# Fitting a minibinder to a bacterial cobalamin biosynthesis enzyme

This site on the bacterial bifunctional adenosylcobalamin biosynthesis protein poses a mixed chemical problem. A glycine-rich loop and several basic side chains lie alongside helices bearing leucine, methionine and tyrosine, so a binder must accommodate both charge and nonpolar surface.

Target sequence: MHELILGGARSGKSRLAERLATESGLAVTYVATARALDGEMAARIAHHRQRRPAGWALIEEPLALARVLREQARPDRCLLVDCLTLWLTNLLLADDPAVLARERDALLECLPRLPGRIILVGNETGLGVVPLGELSRRYVDEAGWLHQALAERCDRVLFCVAGLPMTLKGDPP

Starting binder, 66 residues: QRYSDQEKIELFMRLYRQLTGVKPTLEDLLSGSGDDDDDDDEDAEAADYLRGRTRLAYKLKLAEQQ

The two are predicted to dock like this:
Amino acid sequence: MHELILGGARSGKSRLAERLATESGLAVTYVATARALDGEMAARIAHHRQRRPAGWALIEEPLALARVLREQARPDRCLLVDCLTLWLTNLLLADDPAVLARERDALLECLPRLPGRIILVGNETGLGVVPLGELSRRYVDEAGWLHQALAERCDRVLFCVAGLPMTLKGDPP
Amino acid sequence: QRYSDQEKIELFMRLYRQLTGVKPTLEDLLSGSGDDDDDDDEDAEAADYLRGRTRLAYKLKLAEQQ
Repeated sequence: MHELILGGARSGKSRLAERLATESGLAVTYVATARALDGEMAARIAHHRQRRPAGWALIEEPLALARVLREQARPDRCLLVDCLTLWLTNLLLADDPAVLARERDALLECLPRLPGRIILVGNETGLGVVPLGELSRRYVDEAGWLHQALAERCDRVLFCVAGLPMTLKGDPP
Repeated sequence: QRYSDQEKIELFMRLYRQLTGVKPTLEDLLSGSGDDDDDDDEDAEAADYLRGRTRLAYKLKLAEQQ
């Protein structure tokens, strides 16, 4: 079963995702999309990653998400991807302008065929005023389109608000 | 690069606001001591990533102006 979890700031979305991954009873691999670019960033990120449940494997992949999911998905494994927001940011800013479409399409194509459980976490960023800058506006557009395409392919879609899941698609958790 | 460093700073600060619920100044994000009290926040890793990306983009912007 594959699911998309969206929410805003302090919505509880990551805690919900961690709870669902734990409750699956499967071996969990955490797929982090943040990759530190210097030592200060690395130290701060490493500090936060120590809060993950013991025994969870960690894979860091800022760009090639579909490849990691294809290589790591198993019937007895849960992959928790945190988060789509940083992943899309990485794609938008990659040197090769073709990488965003390529990696987006690869994820959308492979996701329905993958075994096991996949939990994708993202931020709802399309509620509110459209930004004026070209890059920020493109982020909002690409994120909206990505979330719609993922929602079509996932079995469950949850919107987390005030620490509570609202079920937009599929069975309540 | 396809986008200016200023455009990148604007994106990172916007996403930082959306992940954290606060609207920092650029000075706040360039500070090394900000946000220490919020280690428990669920988006703390993403926030620190965006802070670092903002700092690096700002350094590149300054280098271009000299």

The structures, and every verdict on whether binding rose, fell or held, were computed rather than measured. Each candidate added swaps to the best design so far and was compared with it, and the swaps were kept only if it ranked higher.

Initially, the binder's first helix lay against target Leu93, Leu135 and Tyr139. An acidic binder loop approached target Lys13 and Arg51, and the third helix ran past target Leu37, Ile45 and Leu86.

## Candidate 1

The combination p.Leu11Met + p.Gln18Asn + p.Arg53Leu + p.Leu56Tyr ranked lower. In the first helix, Met11 kept target Leu135 but exchanged Tyr139 for Leu93, while the other swapped positions retained their partners. Binder Phe12 and Leu15 also lost target Thr89 and Thr85, respectively, suggesting a less snug helix.

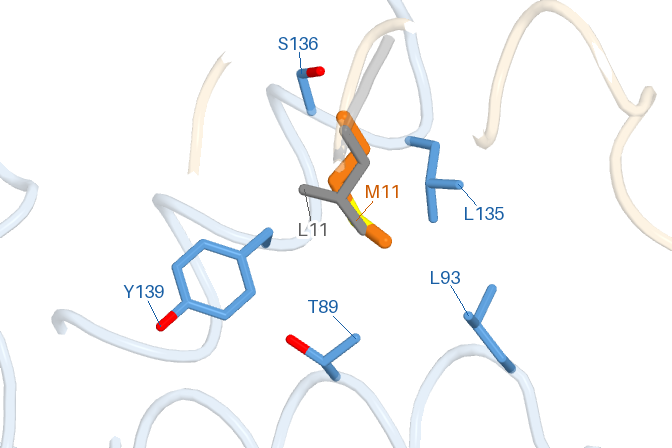
Close-up of p.Leu11Met near target Leu93, Leu135 and Tyr139, with the old side chain gray, the new one orange and target residues blue. In every panel, a dashed line is a polar contact in that particular model; only those that persist from model to model count as bonds in the text.

## Candidate 2

With p.Glu7Ile + p.Lys8Asn + p.Leu15Glu + p.Ser33Val, predicted binding was far weaker. The binder could not be placed reliably, so its new contacts are unknown. Binder Leu15 had rested against target Thr85, Thr89 and Tyr139, where burying a carboxylate would plausibly be costly.

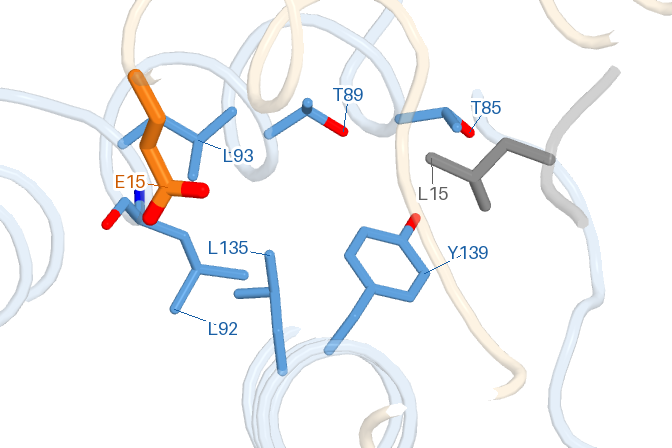
The p.Leu15Glu variant laid onto the earlier pose, near target Thr85, Thr89 and Tyr139.

## Candidate 3

After p.Tyr3Leu + p.Glu7Leu + p.Arg55Lys, the modelled interface deteriorated sharply. Near the binder's N-terminus, Leu3 still touched target Leu135 but could not reproduce tyrosine's hydrogen bond to Arg138. In the third helix, Lys55 paired only with target Glu40, whereas arginine had also reached Asp38. These polar losses may have outweighed Leu7's new packing on target Leu135.

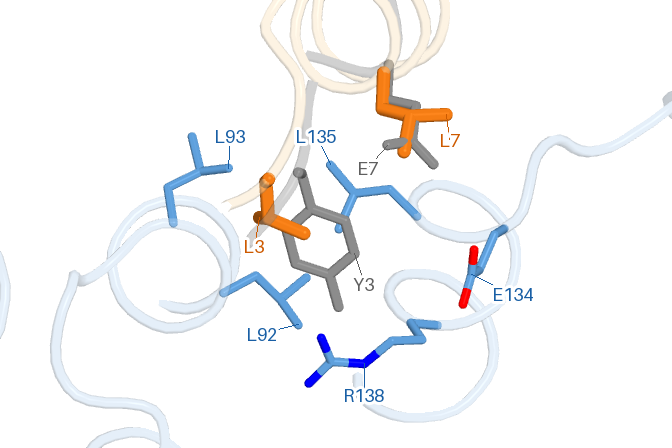
The swaps p.Tyr3Leu + p.Glu7Leu beside target Glu134, Leu135 and Arg138.

## Candidate 4

The design carrying p.Gln1Leu + p.Glu7Gln + p.Glu42Asp + p.Leu50Ile ranked about the same and was not kept. In the acidic loop, Asp42 preserved the hydrogen bonds to the backbone of target Gly12, Lys13 and Ser14, plus the Lys13 salt bridge. Backbone NH groups suit an anion, and the shorter acid apparently served too. Binder Ile50 stayed on target Leu86.

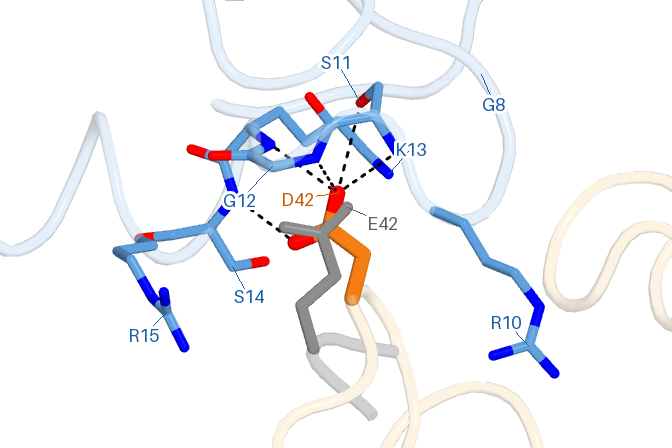
The p.Glu42Asp swap beside target Gly12, Lys13 and Ser14.

## Candidate 5

The set p.Gln1Asn + p.Glu42Asp + p.Ala44Glu + p.Arg53Gly was far inferior by the score. Asp42 again held the target loop, and Glu44 hydrogen-bonded to target His48. However, Gly53 largely gave up target Leu37, and binder Tyr49 lost target Ala34 and Met41. Glycine may have loosened the third helix.

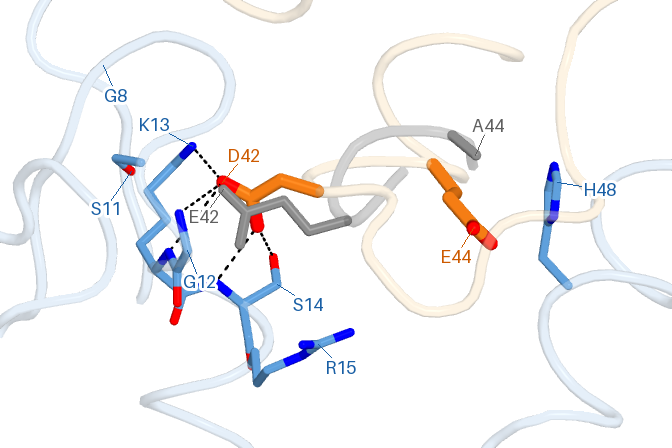
The swaps p.Glu42Asp + p.Ala44Glu with target Gly12, Lys13, Ser14 and His48.

## Candidate 6

Together, p.Leu29Phe + p.Glu42Asp + p.Arg55Tyr + p.Leu56Asp were predicted to weaken binding. Tyr55 abandoned arginine's salt bridges to target Asp38 and Glu40, while Asp56 replaced packing on target Leu37 with a negative charge near Asp38. Attraction to this acidic patch probably became repulsion. Binder Asp42 kept the loop contacts, and position 29 stayed off the interface.

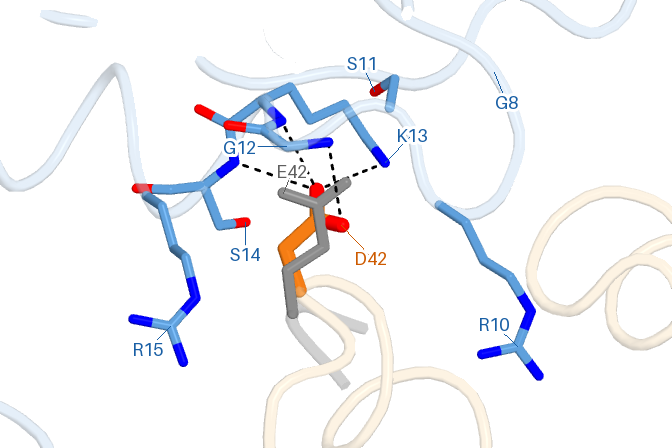
The p.Glu42Asp swap against the target segment from Arg10 to Arg15.

## Candidate 7

The swaps p.Glu7Asp + p.Leu15Phe + p.Gly52Ala ranked much lower. Phe15 retained target Tyr139 but lost Thr85 and Thr89, so a rigid ring may fit this spot less well than leucine. Ala52 gained packing on target Met41, but binder Asp39 lost its salt bridge to target Arg51.

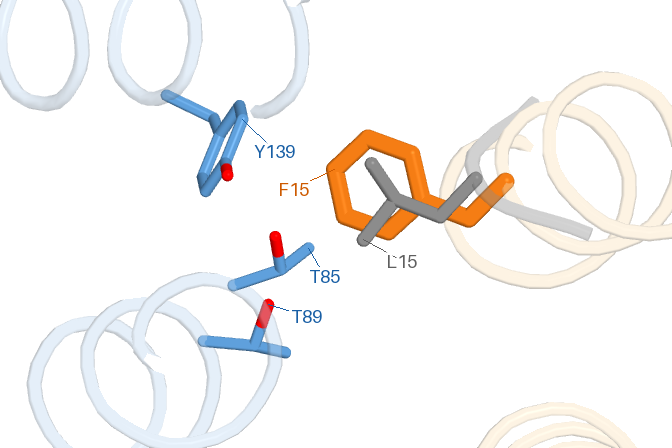
The p.Leu15Phe swap among target Thr85, Thr89 and Tyr139.

## Candidate 8

The variant p.Tyr3Asn + p.Ala44Ser + p.Arg53Trp was predicted to bind much more weakly. Asn3 touched target Leu135 but lost Glu134 and the Arg138 hydrogen bond, as leucine had in candidate 3. Since Ser44 and Trp53 kept their positions' partners, the missing tyrosine is a reasonable suspect.

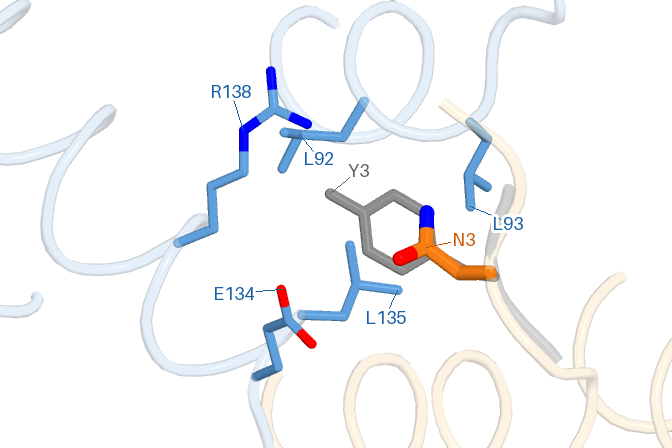
The p.Tyr3Asn swap near target Glu134, Leu135 and Arg138.

## Candidate 9

For p.Asp39Glu + p.Ala44Gly + p.Ala46Val + p.Arg53Ser, the modelled interface deteriorated. Despite keeping its charge, the loop's Glu39 lost the salt bridge and backbone hydrogen bond to target Arg51, hinting that length mattered. Ser53 only grazed target Leu37, and Val46's added contact with target Cys83 did not rescue the set.

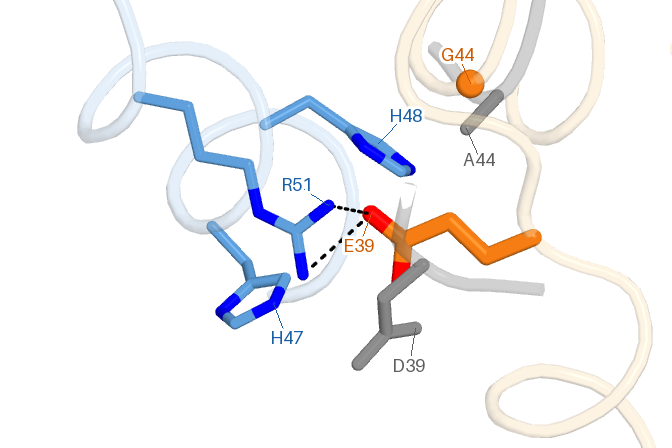
The swaps p.Asp39Glu + p.Ala44Gly near target His47, His48 and Arg51.

## Candidate 10

The combination p.Gln1Ser + p.Arg14Trp + p.Leu19Met ranked higher and became the best design so far. In the first helix, Arg14 had packed only on target Pro131, whereas Trp14 also covered Thr125, Ser136, Tyr139 and Val140. Met19 kept target Asn123 and added Thr85 and Leu86. A broad ring and a flexible chain probably buried more nonpolar surface, though their contributions cannot be separated. Ser1 remained peripheral.

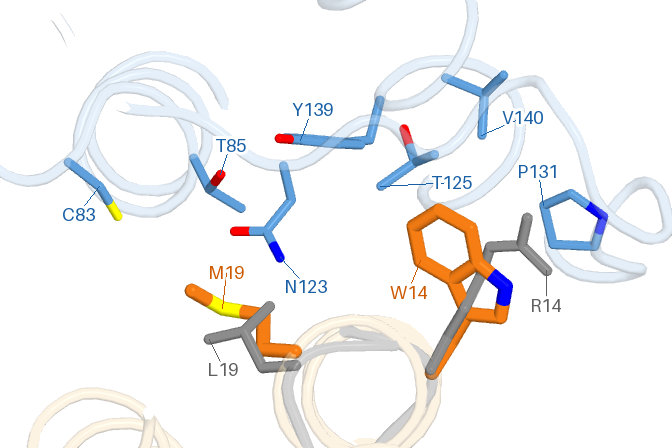
The swaps p.Arg14Trp + p.Leu19Met with target Thr85, Asn123, Pro131, Tyr139 and Val140.

## Candidate 11

Against this new reference, p.Glu45Gly + p.Tyr49Lys + p.Leu56Glu was predicted to weaken binding greatly. Gly45 surrendered packing on target Ile45 and His48 and the Arg49 salt bridge. Binder Tyr49 had nestled among target Ala34, Met41, Ile45 and Leu86 while hydrogen-bonding to Asn90, but lysine retained only Ala34. The third helix thus appeared to lose much of its grip.

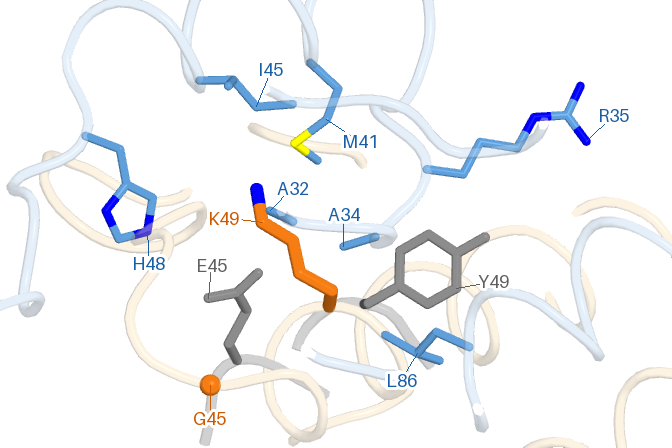
The swaps p.Tyr49Lys + p.Glu45Gly near target Ala34, Met41, Ile45, His48 and Leu86.

## Candidate 12

By the score, p.Arg2Trp + p.Trp14Gly + p.Glu42Thr + p.Tyr49Ile was inferior. Gly14 vacated the tryptophan's patch, and neutral Thr42 lost the salt bridge to target Lys13 and most hydrogen bonds to that loop. Ile49 lost the bond to target Asn90 but preserved much of the packing, which may have limited the damage.

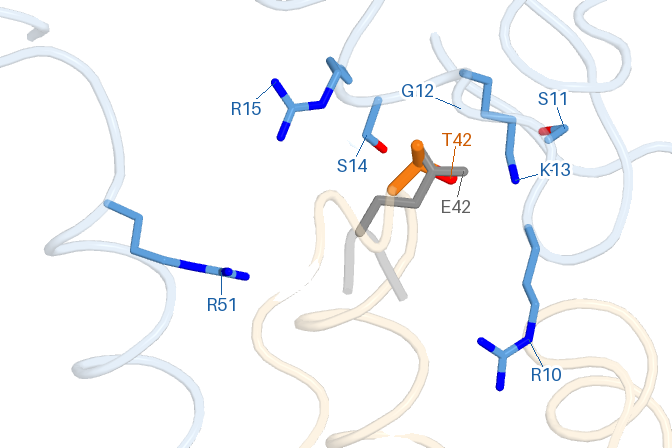
The p.Glu42Thr swap beside target Gly12, Lys13 and Ser14.

## Candidate 13

With p.Gly21Ala + p.Asp43Pro + p.Gly52Arg, the design ranked far lower. Arg52 gained salt bridges to target Asp38 and Glu40, but Pro43 lost both the Lys13 salt bridge and the hydrogen bond to target Arg10's backbone. Neighboring binder Glu42 also shed hydrogen bonds, suggesting that proline distorted the acidic loop.

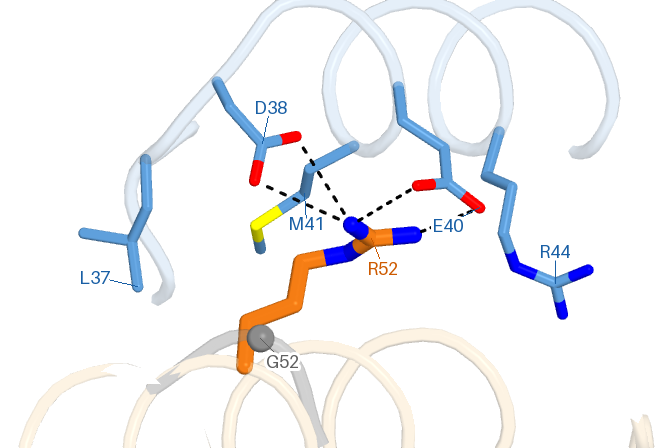
The p.Gly52Arg swap near target Leu37, Asp38, Glu40 and Met41.

## Candidate 14

Predicted binding fell steeply with p.Leu15Thr + p.Met19Val + p.Asp48Pro + p.Leu56Lys. The pose shifted, and Pro48 lost aspartate's salt bridge to target Arg44 and hydrogen bond to His48. Lacking a backbone NH, proline may have disturbed the third helix. Thr15 and Val19 still touched target Thr85, but such β-branched residues also tend to destabilize helices.

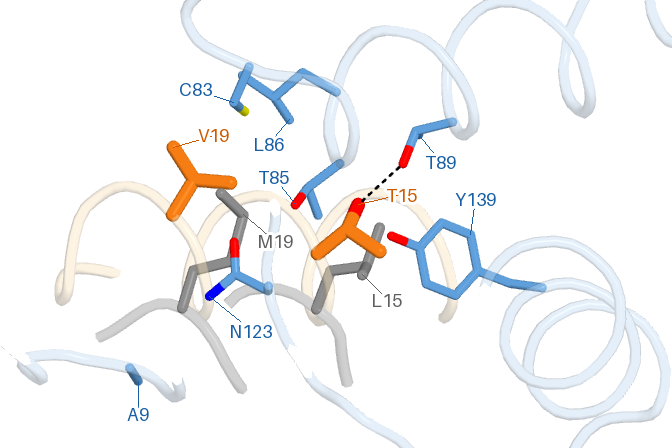
The swaps p.Met19Val + p.Leu15Thr near target Thr85, Leu86, Thr89 and Tyr139.

## Candidate 15

The set p.Leu11Phe + p.Gln18Glu + p.Asp48Glu + p.Gly52Ala was superior by the score and became the best design so far. Phe11 kept target Leu135 and Ser136 and added Thr89 and Tyr139, both of which binder Leu15 relinquished. Ala52 packed on target Leu37 and Met41. Glu48 traded polar bonds for packing on target Arg44 and Ile45, while Glu18 stayed on Thr125. Fuller packing probably helped, although Ala52 had also appeared in the much lower-ranked candidate 7.

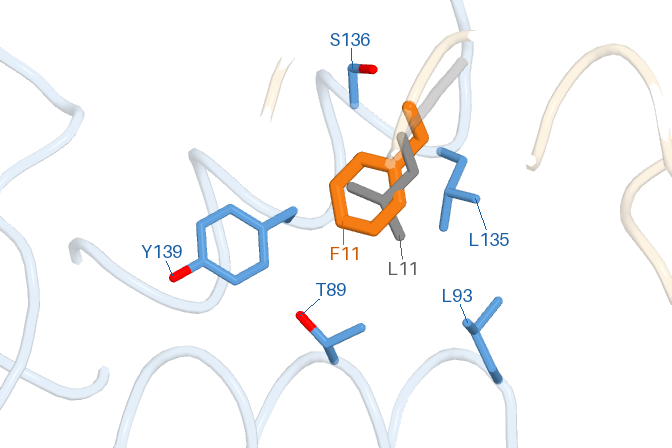
The p.Leu11Phe swap among target Thr89, Leu135, Ser136 and Tyr139.

## Candidate 16

Adding p.Asp35Ser + p.Glu45Gln + p.Arg53Phe made the modelled interface deteriorate markedly. Gln45 lost target Ile45 and the Arg49 salt bridge, touching His48 instead. Phe53 kept target Leu37 and Leu93 but lacked arginine's hydrogen bond to Asn90. With binder position 35 off the interface, these third-helix losses are the likelier explanation.

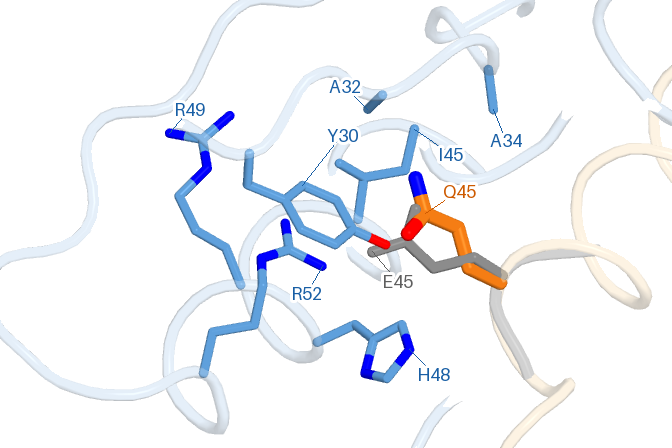
The p.Glu45Gln swap near target Ile45, His48 and Arg49.

## Candidate 17

The variant p.Arg2Tyr + p.Tyr49Lys + p.Ala52Val + p.Arg55Lys was predicted to bind far more weakly. Tyr2 lost the salt bridge to target Glu134, Lys49 and Val52 had no consistent partners, and Lys55 merely brushed target Glu40. This stretch of the third helix seemingly disengaged, consistent with lysine being ill-suited to a largely nonpolar pocket.

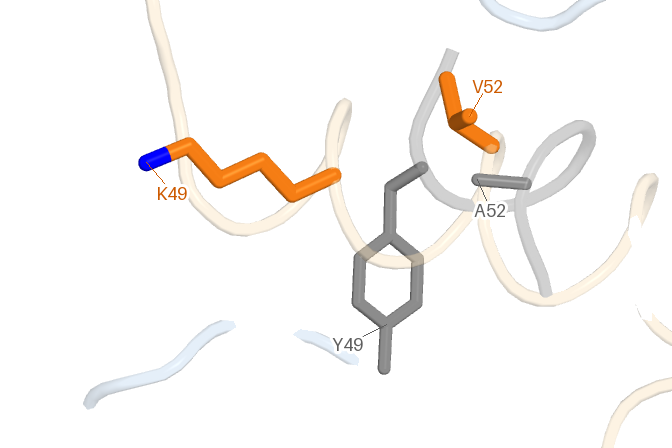
The swaps p.Tyr49Lys + p.Ala52Val, with the old binder laid onto the new pose and no target residue close enough to draw.

## Candidate 18

A large drop in rank followed p.Trp14Leu + p.Glu18Leu + p.Gly21Gln + p.Asp40Tyr. Leu14 reached only target Val129, leaving Thr125, Pro131, Tyr139 and Val140, so hydrophobicity without the ring's breadth seemed insufficient. In the acidic loop, Tyr40 packed on target Arg15 but forfeited aspartate's salt bridge to it.

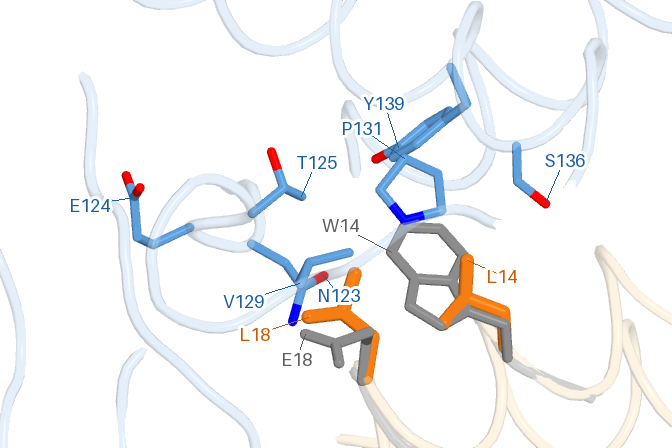
The swaps p.Trp14Leu + p.Glu18Leu near target Thr125, Val129, Pro131 and Tyr139.

## Candidate 19

The swaps p.Glu42Asp + p.Ala44Trp + p.Tyr49Ser were predicted to weaken binding. Asp42 still held the target loop, and Trp44 spread onto target Arg44 and Ile45. Ser49, however, kept only target Leu86 from the tyrosine's pocket, a loss that the added packing apparently could not offset.

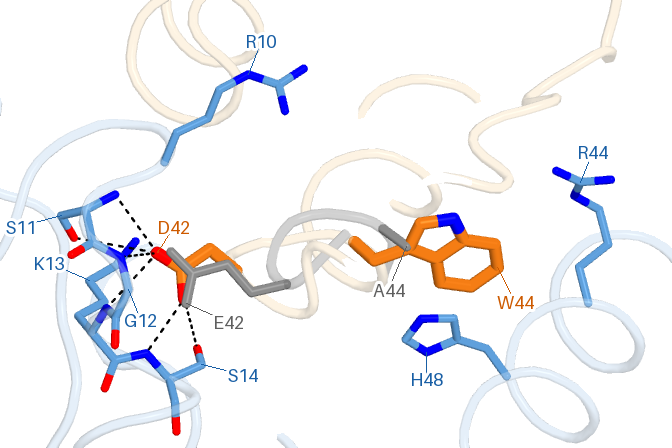
The swaps p.Glu42Asp + p.Ala44Trp with target Gly12, Lys13, Ser14, Arg44 and His48.

## What the target wants from a binder

Candidate 15 was the best overall, ranking above the start with a confidently predicted interface. It carried p.Gln1Ser + p.Leu11Phe + p.Arg14Trp + p.Gln18Glu + p.Leu19Met + p.Asp48Glu + p.Gly52Ala.

Final sequence: SRYSDQEKIEFFMWLYREMTGVKPTLEDLLSGSGDDDDDDDEDAEAAEYLRARTRLAYKLKLAEQQ

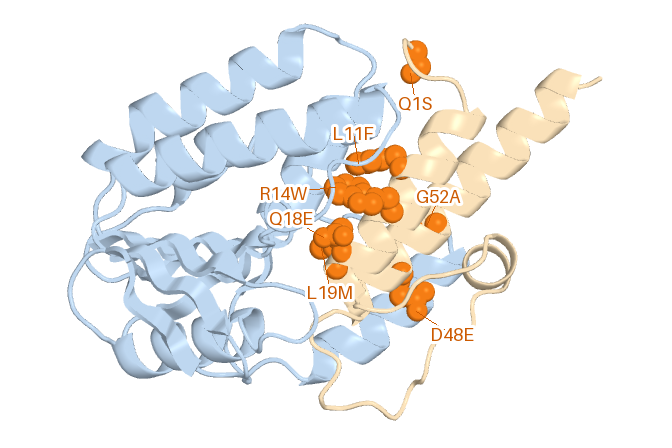
The whole final complex, with the target pale blue, the binder pale orange and side chains that differ from the start as orange spheres.

Because swaps always came in groups, individual preferences remain inferences. Along the first helix, the predictions favor aromatic rings at binder positions 11 and 14 around target Tyr139, with leucine at 15 and methionine at 19 against target Thr85. The preceding Tyr3 supplies a hydrogen bond to target Arg138.

In the binder's loop, they favor glutamate or aspartate at 42 and aspartate at 43 facing target Lys13, with Asp39 and Asp40 meeting target Arg51 and Arg15. In the third helix, they favor Tyr49 in the pocket by target Met41, Leu86 and Asn90, and a small alanine at 52. Binder Glu45 pairs with target Arg49, Arg53 with Asn90, and Arg55 with Asp38 and Glu40.

The predictions argue against shrinking the aromatic anchors, placing charge at binder positions 15 or 49, neutralizing the paired acids, removing Arg55, or introducing proline at 43 or 48.